# Reading a minibinder's interface with a DRTGG domain

The surface this binder covers is formed mainly by two target helices and the loop that follows one of them. It offers nonpolar side chains and exposed backbone, with charged residues around the edges. The target is a DRTGG domain-containing protein from the PVC group, and the sequence shown may be one domain of it.

Target sequence: MELLRIAHALDAELIYGPDGWEHIPIESVFASDLMSDVLMSDREEMLLITSLSTEQSIRSAGIVGAKAVVIANHKTVAAGMIELAEDQEIALFVTRHPKYEASVCIGRIMEP

Starting minibinder, 64 residues: MSPRARRIIPRGMAMLGNAPEVTPGEAEENLREIRAALADPNLAPMARRRIQRVGKIMLKEFYS

Here is the predicted structure of the unmutated complex.
């Protein structure tokens, strides 16, 4: 599924998007606030949903090769997070939805 | 994921999250373990990519 369609479904605000981010294919979604679980995932072409608005969330995403991070629950994003997303070419969004509601929203459009 | 990757990846991430408190010796030890892991020809491709990424970020943070 293309990332642009996911961003629209979440009413997400784009904080940073690498060139061509709209067409980045997303094959799986992982929702967690526990970065040790993120680091141990076996997923590729992943979108991470987290309520943790920290640099560690972006670093963890980069380590596992995630293509996008959605920060849930009205959280703000500090300049250090944006710099990391740019450096690692990870698309970064915020949404007003809490993590569970965001996950359900994406799950409805990802499932046949 | 291999037992070595399950140790060195989270350890590297913890060091990155607490960088001001990390000694040069601690960073060097984890980088040494990363290099040893990468020397293993049987390392699974996904684990190899993740270990390489941790190492690259650690080098940038601690040895820029």
């Amino acid at each position: 599924m293309e990332l642009l369609r996911i961003a629209h479904a979440l009413d997400a605000e784009l904080i940073y998007g690498p060139d061509g981010w709209e067409h980045i294919p997303i094959e799986s979604v992982f929702a967690s606030d526990l970065m040790s679980d993120v680091l141990m995932s076996d997923r590729e072409e992943m979108l991470l949903i987290t309520s943790l608005s920290t640099e560690q969330s972006i670093r963890s995403a980069g380590i596992v090769g995630a293509k996008a991070v959605v920060i849930a629950n009205h959280k703000t994003v500090a300049a250090g997070m944006i710099e990391l997303a740019e450096d690692q070419e990870i698309a970064l969004f915020v949404t007003r939805h809490p993590k569970y509601e965001a996950s359900v929203c994406i799950g409805r459009i990802m499932e046949p | 994921m291999s037992p070595r990757a399950r140790r060195i990846i989270p350890r590297g991430m913890a060091m990155l999250g607490n960088a001001p408190e990390v000694t040069p010796g601690e960073a060097e030890e984890n980088l040494r373990e990363i290099r040893a892991a990468l020397a293993d020809p049987n390392l699974a491709p996904m684990a190899r990519r993740r270990i390489q990424r941790v190492g690259k970020i650690m080098l940038k943070e601690f040895y820029s």

All structures here, and all gains, losses and ties in binding, are computational estimates rather than measurements. Each design is made from the current lead, the best so far, and compared with it. Changes are always in the binder and carry forward only when a design takes the lead.

## Helix 3 and the target's loop and helix ends

Imagine a design that differs from the start only by methionine 46 to histidine. How would its affinity compare?

Result: Predicted affinity is lower. Met46, on binder helix 3, rests against Asp42 and Glu44 in the target's loop. The histidine cannot be placed reliably, so it is only an inference that a flexible chain suits this loop better than a ring.

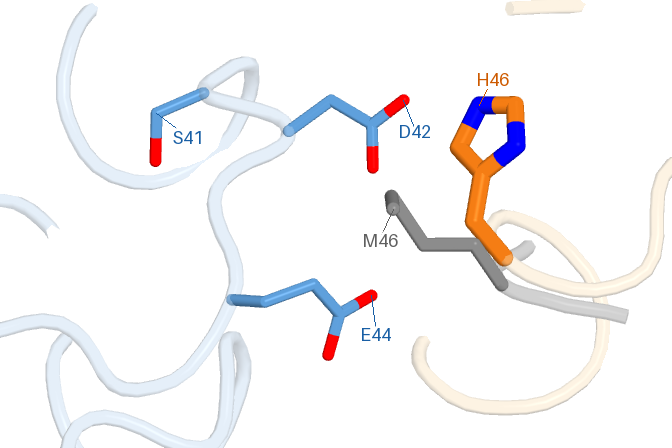
Methionine 46 to histidine, with the old side chain gray, the new one orange, and target Ser41, Asp42 and Glu44 blue. The close-ups each come from a single predicted structure, whose polar contacts are dashed; a bond that most other predictions lack is treated as absent in the text.

How does isoleucine 57 to methionine stack up against the current lead?

Result: Ahead of it in predicted binding, making this the new lead. Ile57 on helix 3 only grazes target Ile63 and Gln88, whereas methionine lies against both, plus Arg59 and Gly62. Its longer, unbranched chain probably reaches the surface more easily. Elsewhere, binder Pro10 loses contact with target Met40, and binder Met46 with target Glu44.

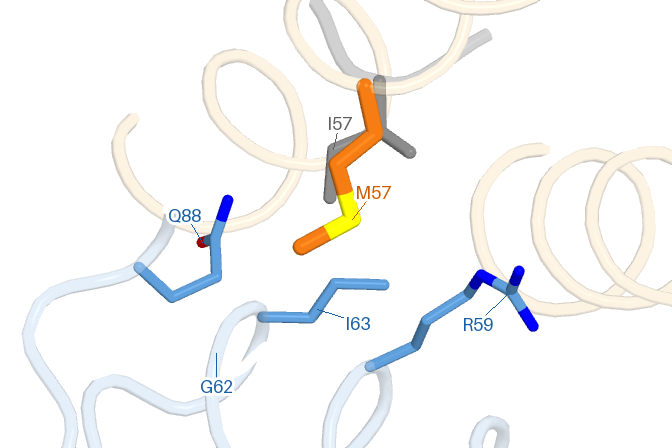
Isoleucine 57 to methionine, beside target Arg59, Gly62, Ile63 and Gln88.

Is binding gained or reduced with methionine 46 to tyrosine?

Result: Reduced, by prediction. Tyrosine meets target Asp42 just as methionine does, but binder Met57 loses its contact with target Arg59. A stiff ring here may nudge helix 3 out of position.

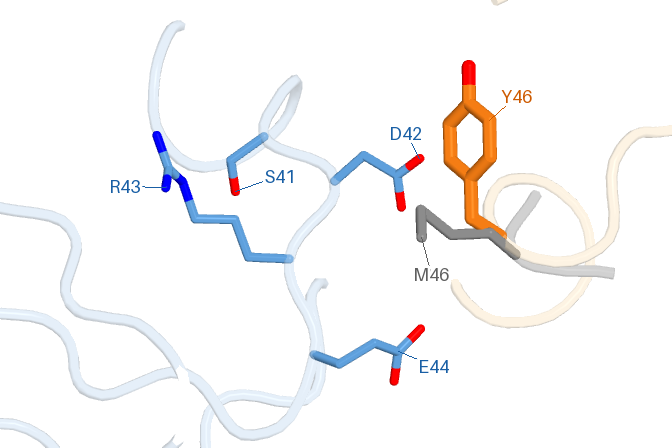
Methionine 46 to tyrosine, beside target Ser41, Asp42, Arg43 and Glu44.

What is the call on arginine 50 to leucine: keep, cut or indifferent?

Result: Cut; predicted binding worsens greatly. From helix 3, Arg50 hydrogen-bonds to the backbone of target Leu39 and Ser41 while leaning on target Ile63 and Val64. Leucine has no dependable modelled position, and its side chain cannot donate hydrogen bonds, a likely reason for the drop.

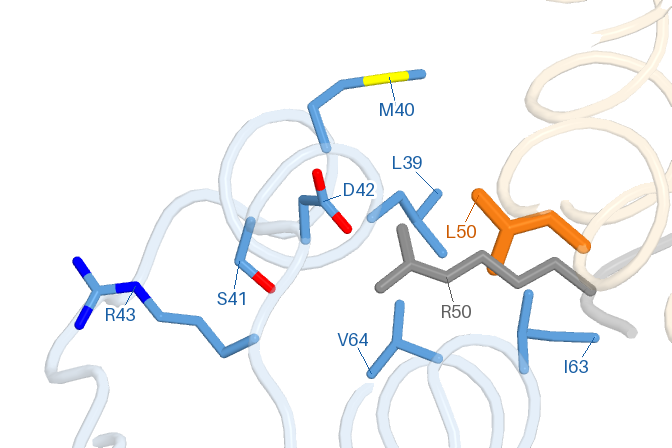
Arginine 50 to leucine, with target Leu39, Ser41, Ile63 and Val64.

Suppose the only change to the current lead is methionine 57 to glutamate. How would affinity compare?

Result: Much lower affinity is predicted. Methionine's packing against target Arg59, Gly62, Ile63 and Gln88 dwindles to a glancing touch on Gln88. Beyond that loss, a negative charge may be unwelcome so close to the nonpolar Ile63.

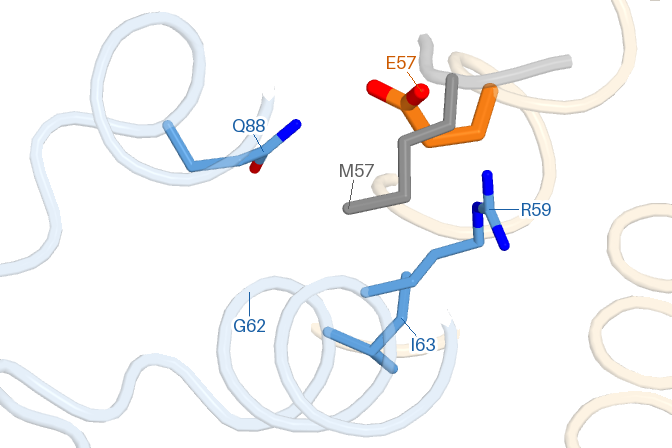
Methionine 57 to glutamate, beside target Arg59, Gly62, Ile63 and Gln88.

Where does arginine 53 to serine stand against the current lead?

Result: Far behind it in computed binding. Arg53 on helix 3 both touches target Ile63 and hydrogen-bonds to its backbone. Serine keeps the touch but loses the bond, presumably because it is too short to reach.

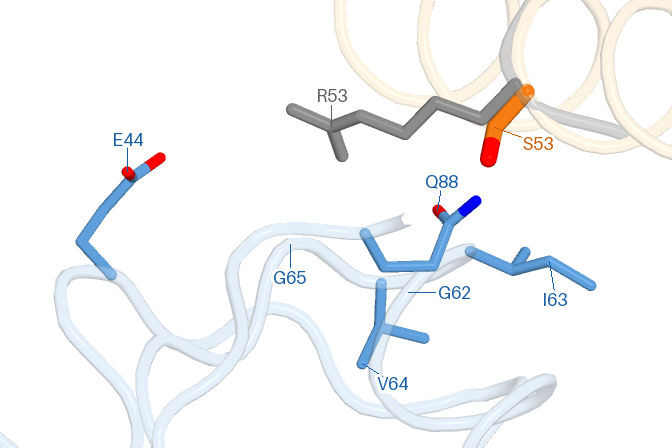
Arginine 53 to serine, with target Gly62, Ile63, Val64 and Gly65.

## The central contacts and their surroundings

Is binding gained or reduced when glycine 17 to lysine is paired with arginine 50 to methionine?

Result: Sharply reduced, in the prediction. Gly17 on helix 1 lies just within reach of target Gln56 and Arg59, and neither new side chain can be located with confidence. Methionine cannot reproduce Arg50's hydrogen bonds, which could explain the result, but the lysine's share is unknown.

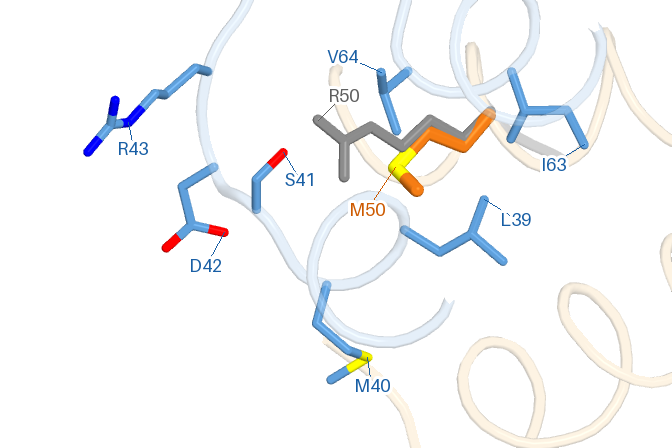
Arginine 50 to methionine, overlaid on the earlier design's pose near target Leu39, Ser41, Ile63 and Val64.

Keep, cut or indifferent: leucine 16 to tyrosine?

Result: Cut; modelled binding is much weaker. Leu16 on helix 1 sits against target Arg59. The larger ring may not fit there, but its placement is too uncertain for contacts to settle the cause.

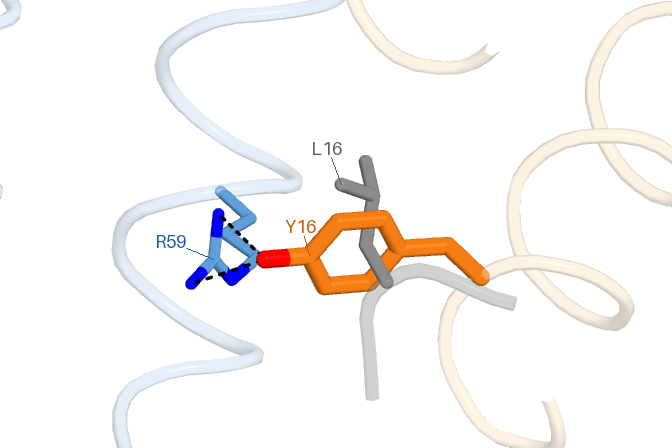
Leucine 16 to tyrosine, beside target Arg59.

Picture the current lead with just arginine 50 to proline. How would its affinity compare?

Result: Expected affinity is far lower, and the proline's position is unresolved. Like leucine and methionine, it cannot supply arginine's bonds to the backbone of target Leu39 and Ser41. It also lacks a backbone amide hydrogen and may distort binder helix 3.

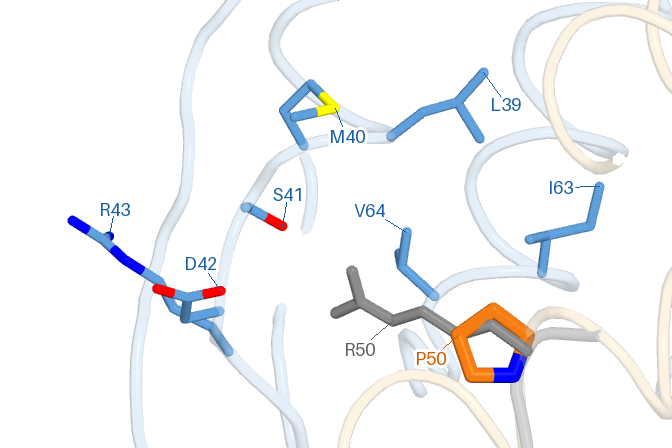
Arginine 50 to proline, overlaid on the earlier design's pose near target Leu39, Ser41, Ile63 and Val64.

How does glutamate 33 to alanine measure up to the current lead?

Result: Behind it in predicted binding. This position is on binder helix 2, and neither residue makes lasting contact with the target. The interface contacts do not explain the loss.

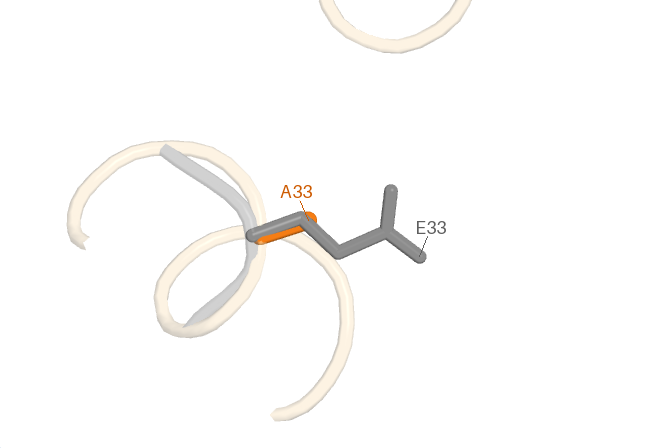
Glutamate 33 to alanine, with the old binder overlaid on the new pose and no target residue near enough to draw.

Does binding rise or fall with arginine 50 to isoleucine plus arginine 53 to methionine?

Result: It is predicted to fall steeply. Neither replacement has a reliable placement, and neither side chain can make the arginines' hydrogen bonds to the target backbone at Leu39, Ser41 and Ile63. Their effects cannot be separated here, though the outcome agrees with the single changes at both positions.

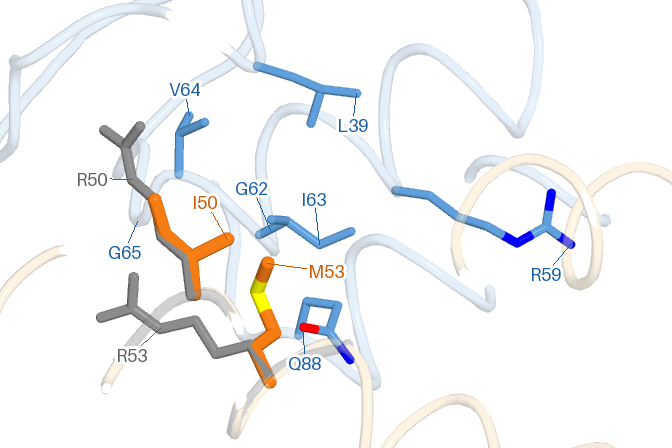
Arginine 50 to isoleucine and arginine 53 to methionine, overlaid on the earlier design's pose near target Leu39, Ile63 and Val64.

## Helix 1 and the target's Leu39 and Met40

What is the call on methionine 13 to alanine together with methionine 57 to alanine: keep, cut or indifferent?

Result: Keep; predicted binding improves, and both alanines enter the current lead. Met13 on helix 1 contacts target Arg59, Ser60 and Ile63 and has a backbone hydrogen bond with Gln56. Ala13 merely brushes target Leu39, Arg59 and Ile63, and Ala57 has no steady partner.

However, binder Ile9 now settles onto target Leu39 and Met40, and binder Pro10 regains Met40. Smaller side chains may let helix 1 seat differently, outweighing the packing given up, though neither change can be credited alone.

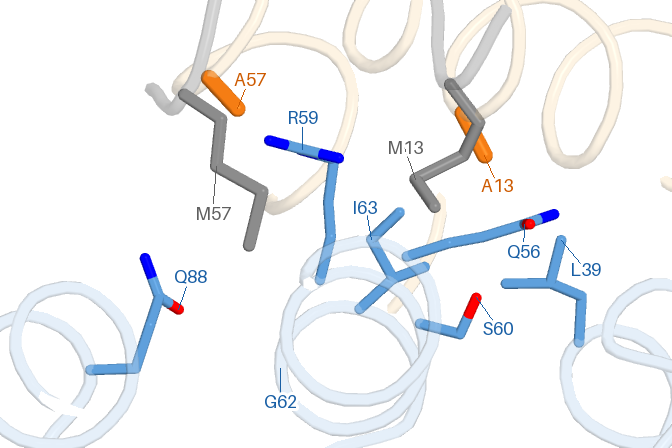
Methionine 13 to alanine and methionine 57 to alanine, with target Leu39, Gln56, Arg59, Ile63 and Gln88.

Imagine adding both arginine 6 to isoleucine and proline 10 to valine. How would affinity compare?

Result: Predicted affinity is roughly unchanged, so the current lead stays. On helix 1, Ile6 preserves arginine's contact with target Met40. Val10 meets target Leu39 in place of Met40, and binder Ile9 loses Met40. Packing appears to be rearranged without a net benefit.

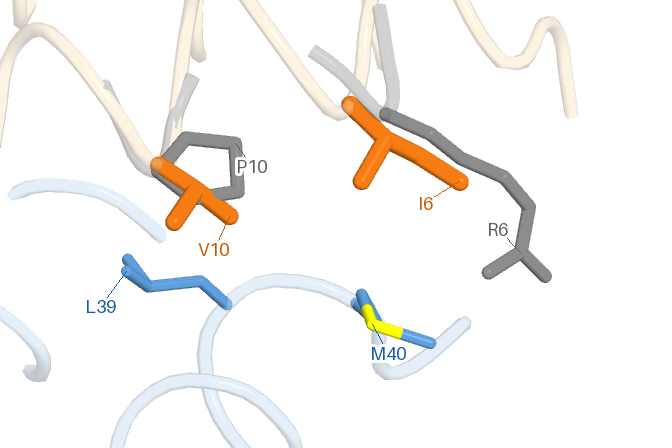
Arginine 6 to isoleucine and proline 10 to valine, beside target Leu39 and Met40.

How does proline 10 to leucine stack up against the current lead?

Result: Ahead of it in modelled binding, and the change is carried forward. Proline reaches only target Met40, while leucine spans Ser36, Leu39 and Met40. The longer nonpolar chain probably covers this largely hydrophobic patch more fully.

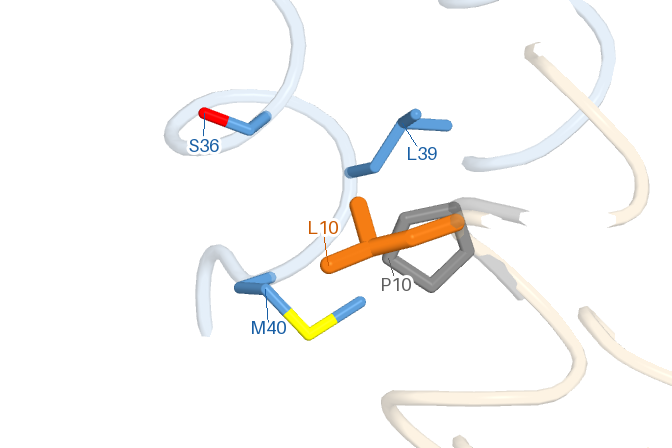
Proline 10 to leucine, beside target Ser36, Leu39 and Met40.

Is binding gained or reduced with isoleucine 9 to tryptophan?

Result: Greatly reduced, as computed. Ile9 on helix 1 nestles against target Leu39 and Met40, while tryptophan takes no well-defined position. Its double ring may be too bulky for the space that isoleucine occupies.

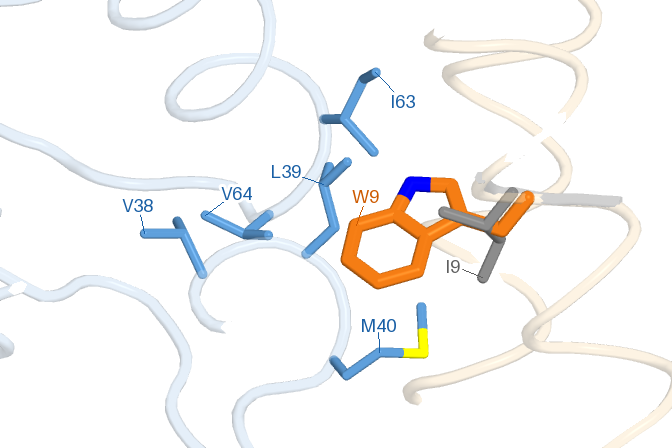
Isoleucine 9 to tryptophan, overlaid on the earlier design's pose near target Val38, Leu39, Met40 and Ile63.

Keep, cut or indifferent: arginine 6 to tryptophan with lysine 60 to asparagine?

Result: Cut; expected binding worsens by a wide margin. Trp6 retains target Met40 and adds Ser36, but binder Ile9 and Leu10 both lose Met40. On helix 3, Lys60's salt bridge to target Asp87 disappears, and asparagine finds no stable contact. Crowding by the ring, the missing charge pair or both could be responsible.

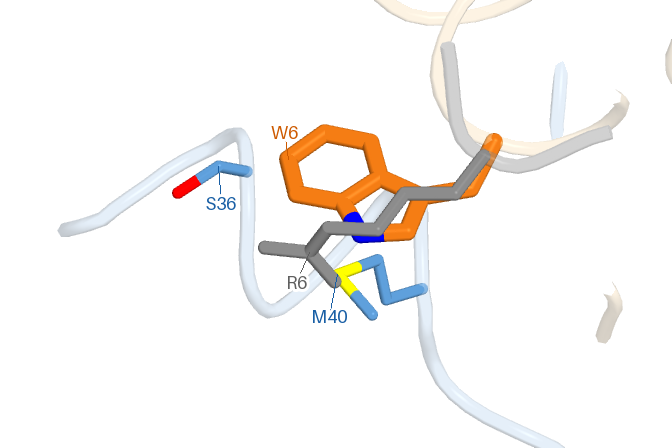
Arginine 6 to tryptophan, beside target Ser36 and Met40.

Consider a design carrying arginine 6 to methionine and valine 54 to alanine. How would its affinity compare with the current lead's?

Result: Predicted affinity is much lower. Binder position 6 still touches target Met40, and position 54 on helix 3 still touches target Ile63, so the contact partners do not explain the drop. Alanine may cover Ile63 less well than valine, but neither change is tested alone.

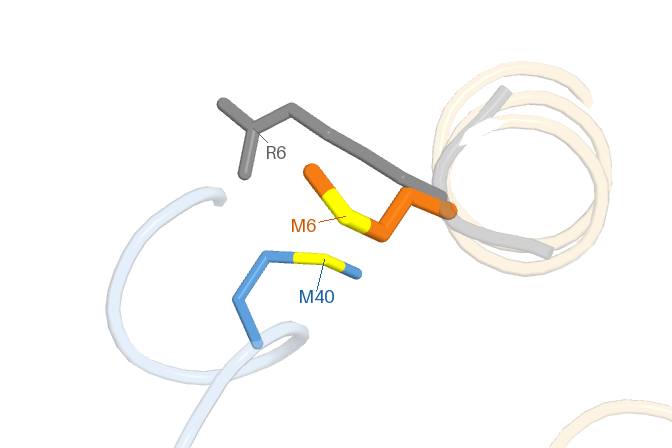
Arginine 6 to methionine, beside target Met40.

Where does leucine 10 to alanine stand against the current lead?

Result: Far behind it in predicted binding. Leucine's spread across target Ser36, Leu39 and Met40 shrinks to a faint contact with Met40, and binder Met1 loses Met40 too. Since alanine favors helices, this suggests that leucine's advantage over proline comes from packing more than from helix stability.

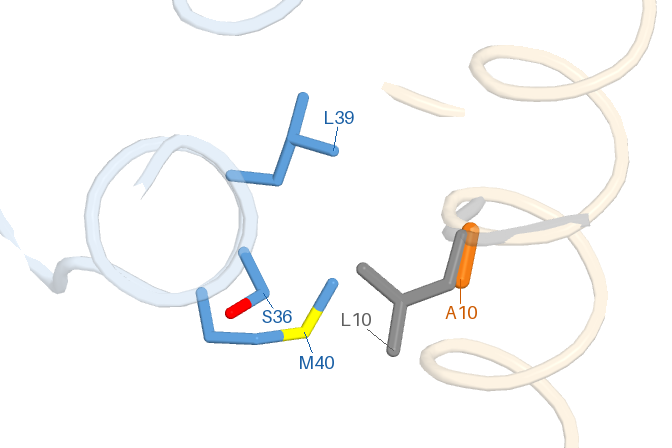
Leucine 10 to alanine, beside target Ser36, Leu39 and Met40.

## The whole interface

The best design overall combines proline 10 to leucine, methionine 13 to alanine and isoleucine 57 to alanine, the last by way of methionine. It ranks far above the start in predicted binding, and its interface is modelled with confidence.

Final sequence: MSPRARRIILRGAAMLGNAPEVTPGEAEENLREIRAALADPNLAPMARRRIQRVGKAMLKEFYS

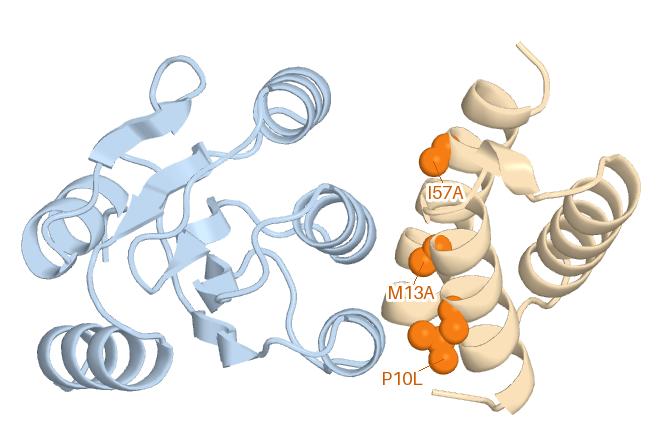
The final complex, with the target pale blue, the binder pale orange, and side chains that differ from the start as orange spheres.

On binder helix 3, the predictions favor arginine at positions 50 and 53, where its length and hydrogen-bond donors appear to suit the backbone exposed at the target's helix ends. In the final design, Arg50 bonds to target Leu39, Ser41 and Arg43, and Arg53 to target Ile63. Flexible Met46 is preferred beside the target's loop. Binder Val54 covers target Ile63, and binder Arg49 and Lys60 pair with target Glu44 and Asp87 respectively, although no design isolates their contributions.

On binder helix 1, the predictions favor medium-sized nonpolar side chains: Ile9 and Leu10 over target Leu39 and Met40, and leucine over tyrosine at position 16. Alanines at binder positions 13 and 57 are favored as a pair, even though they touch the target less.

The choices to avoid, by these predictions, are nonpolar replacements for Arg50, serine at binder position 53, glutamate at 57, alanine at 10 or 33, and the aromatic rings tried at 9, 16 and 46.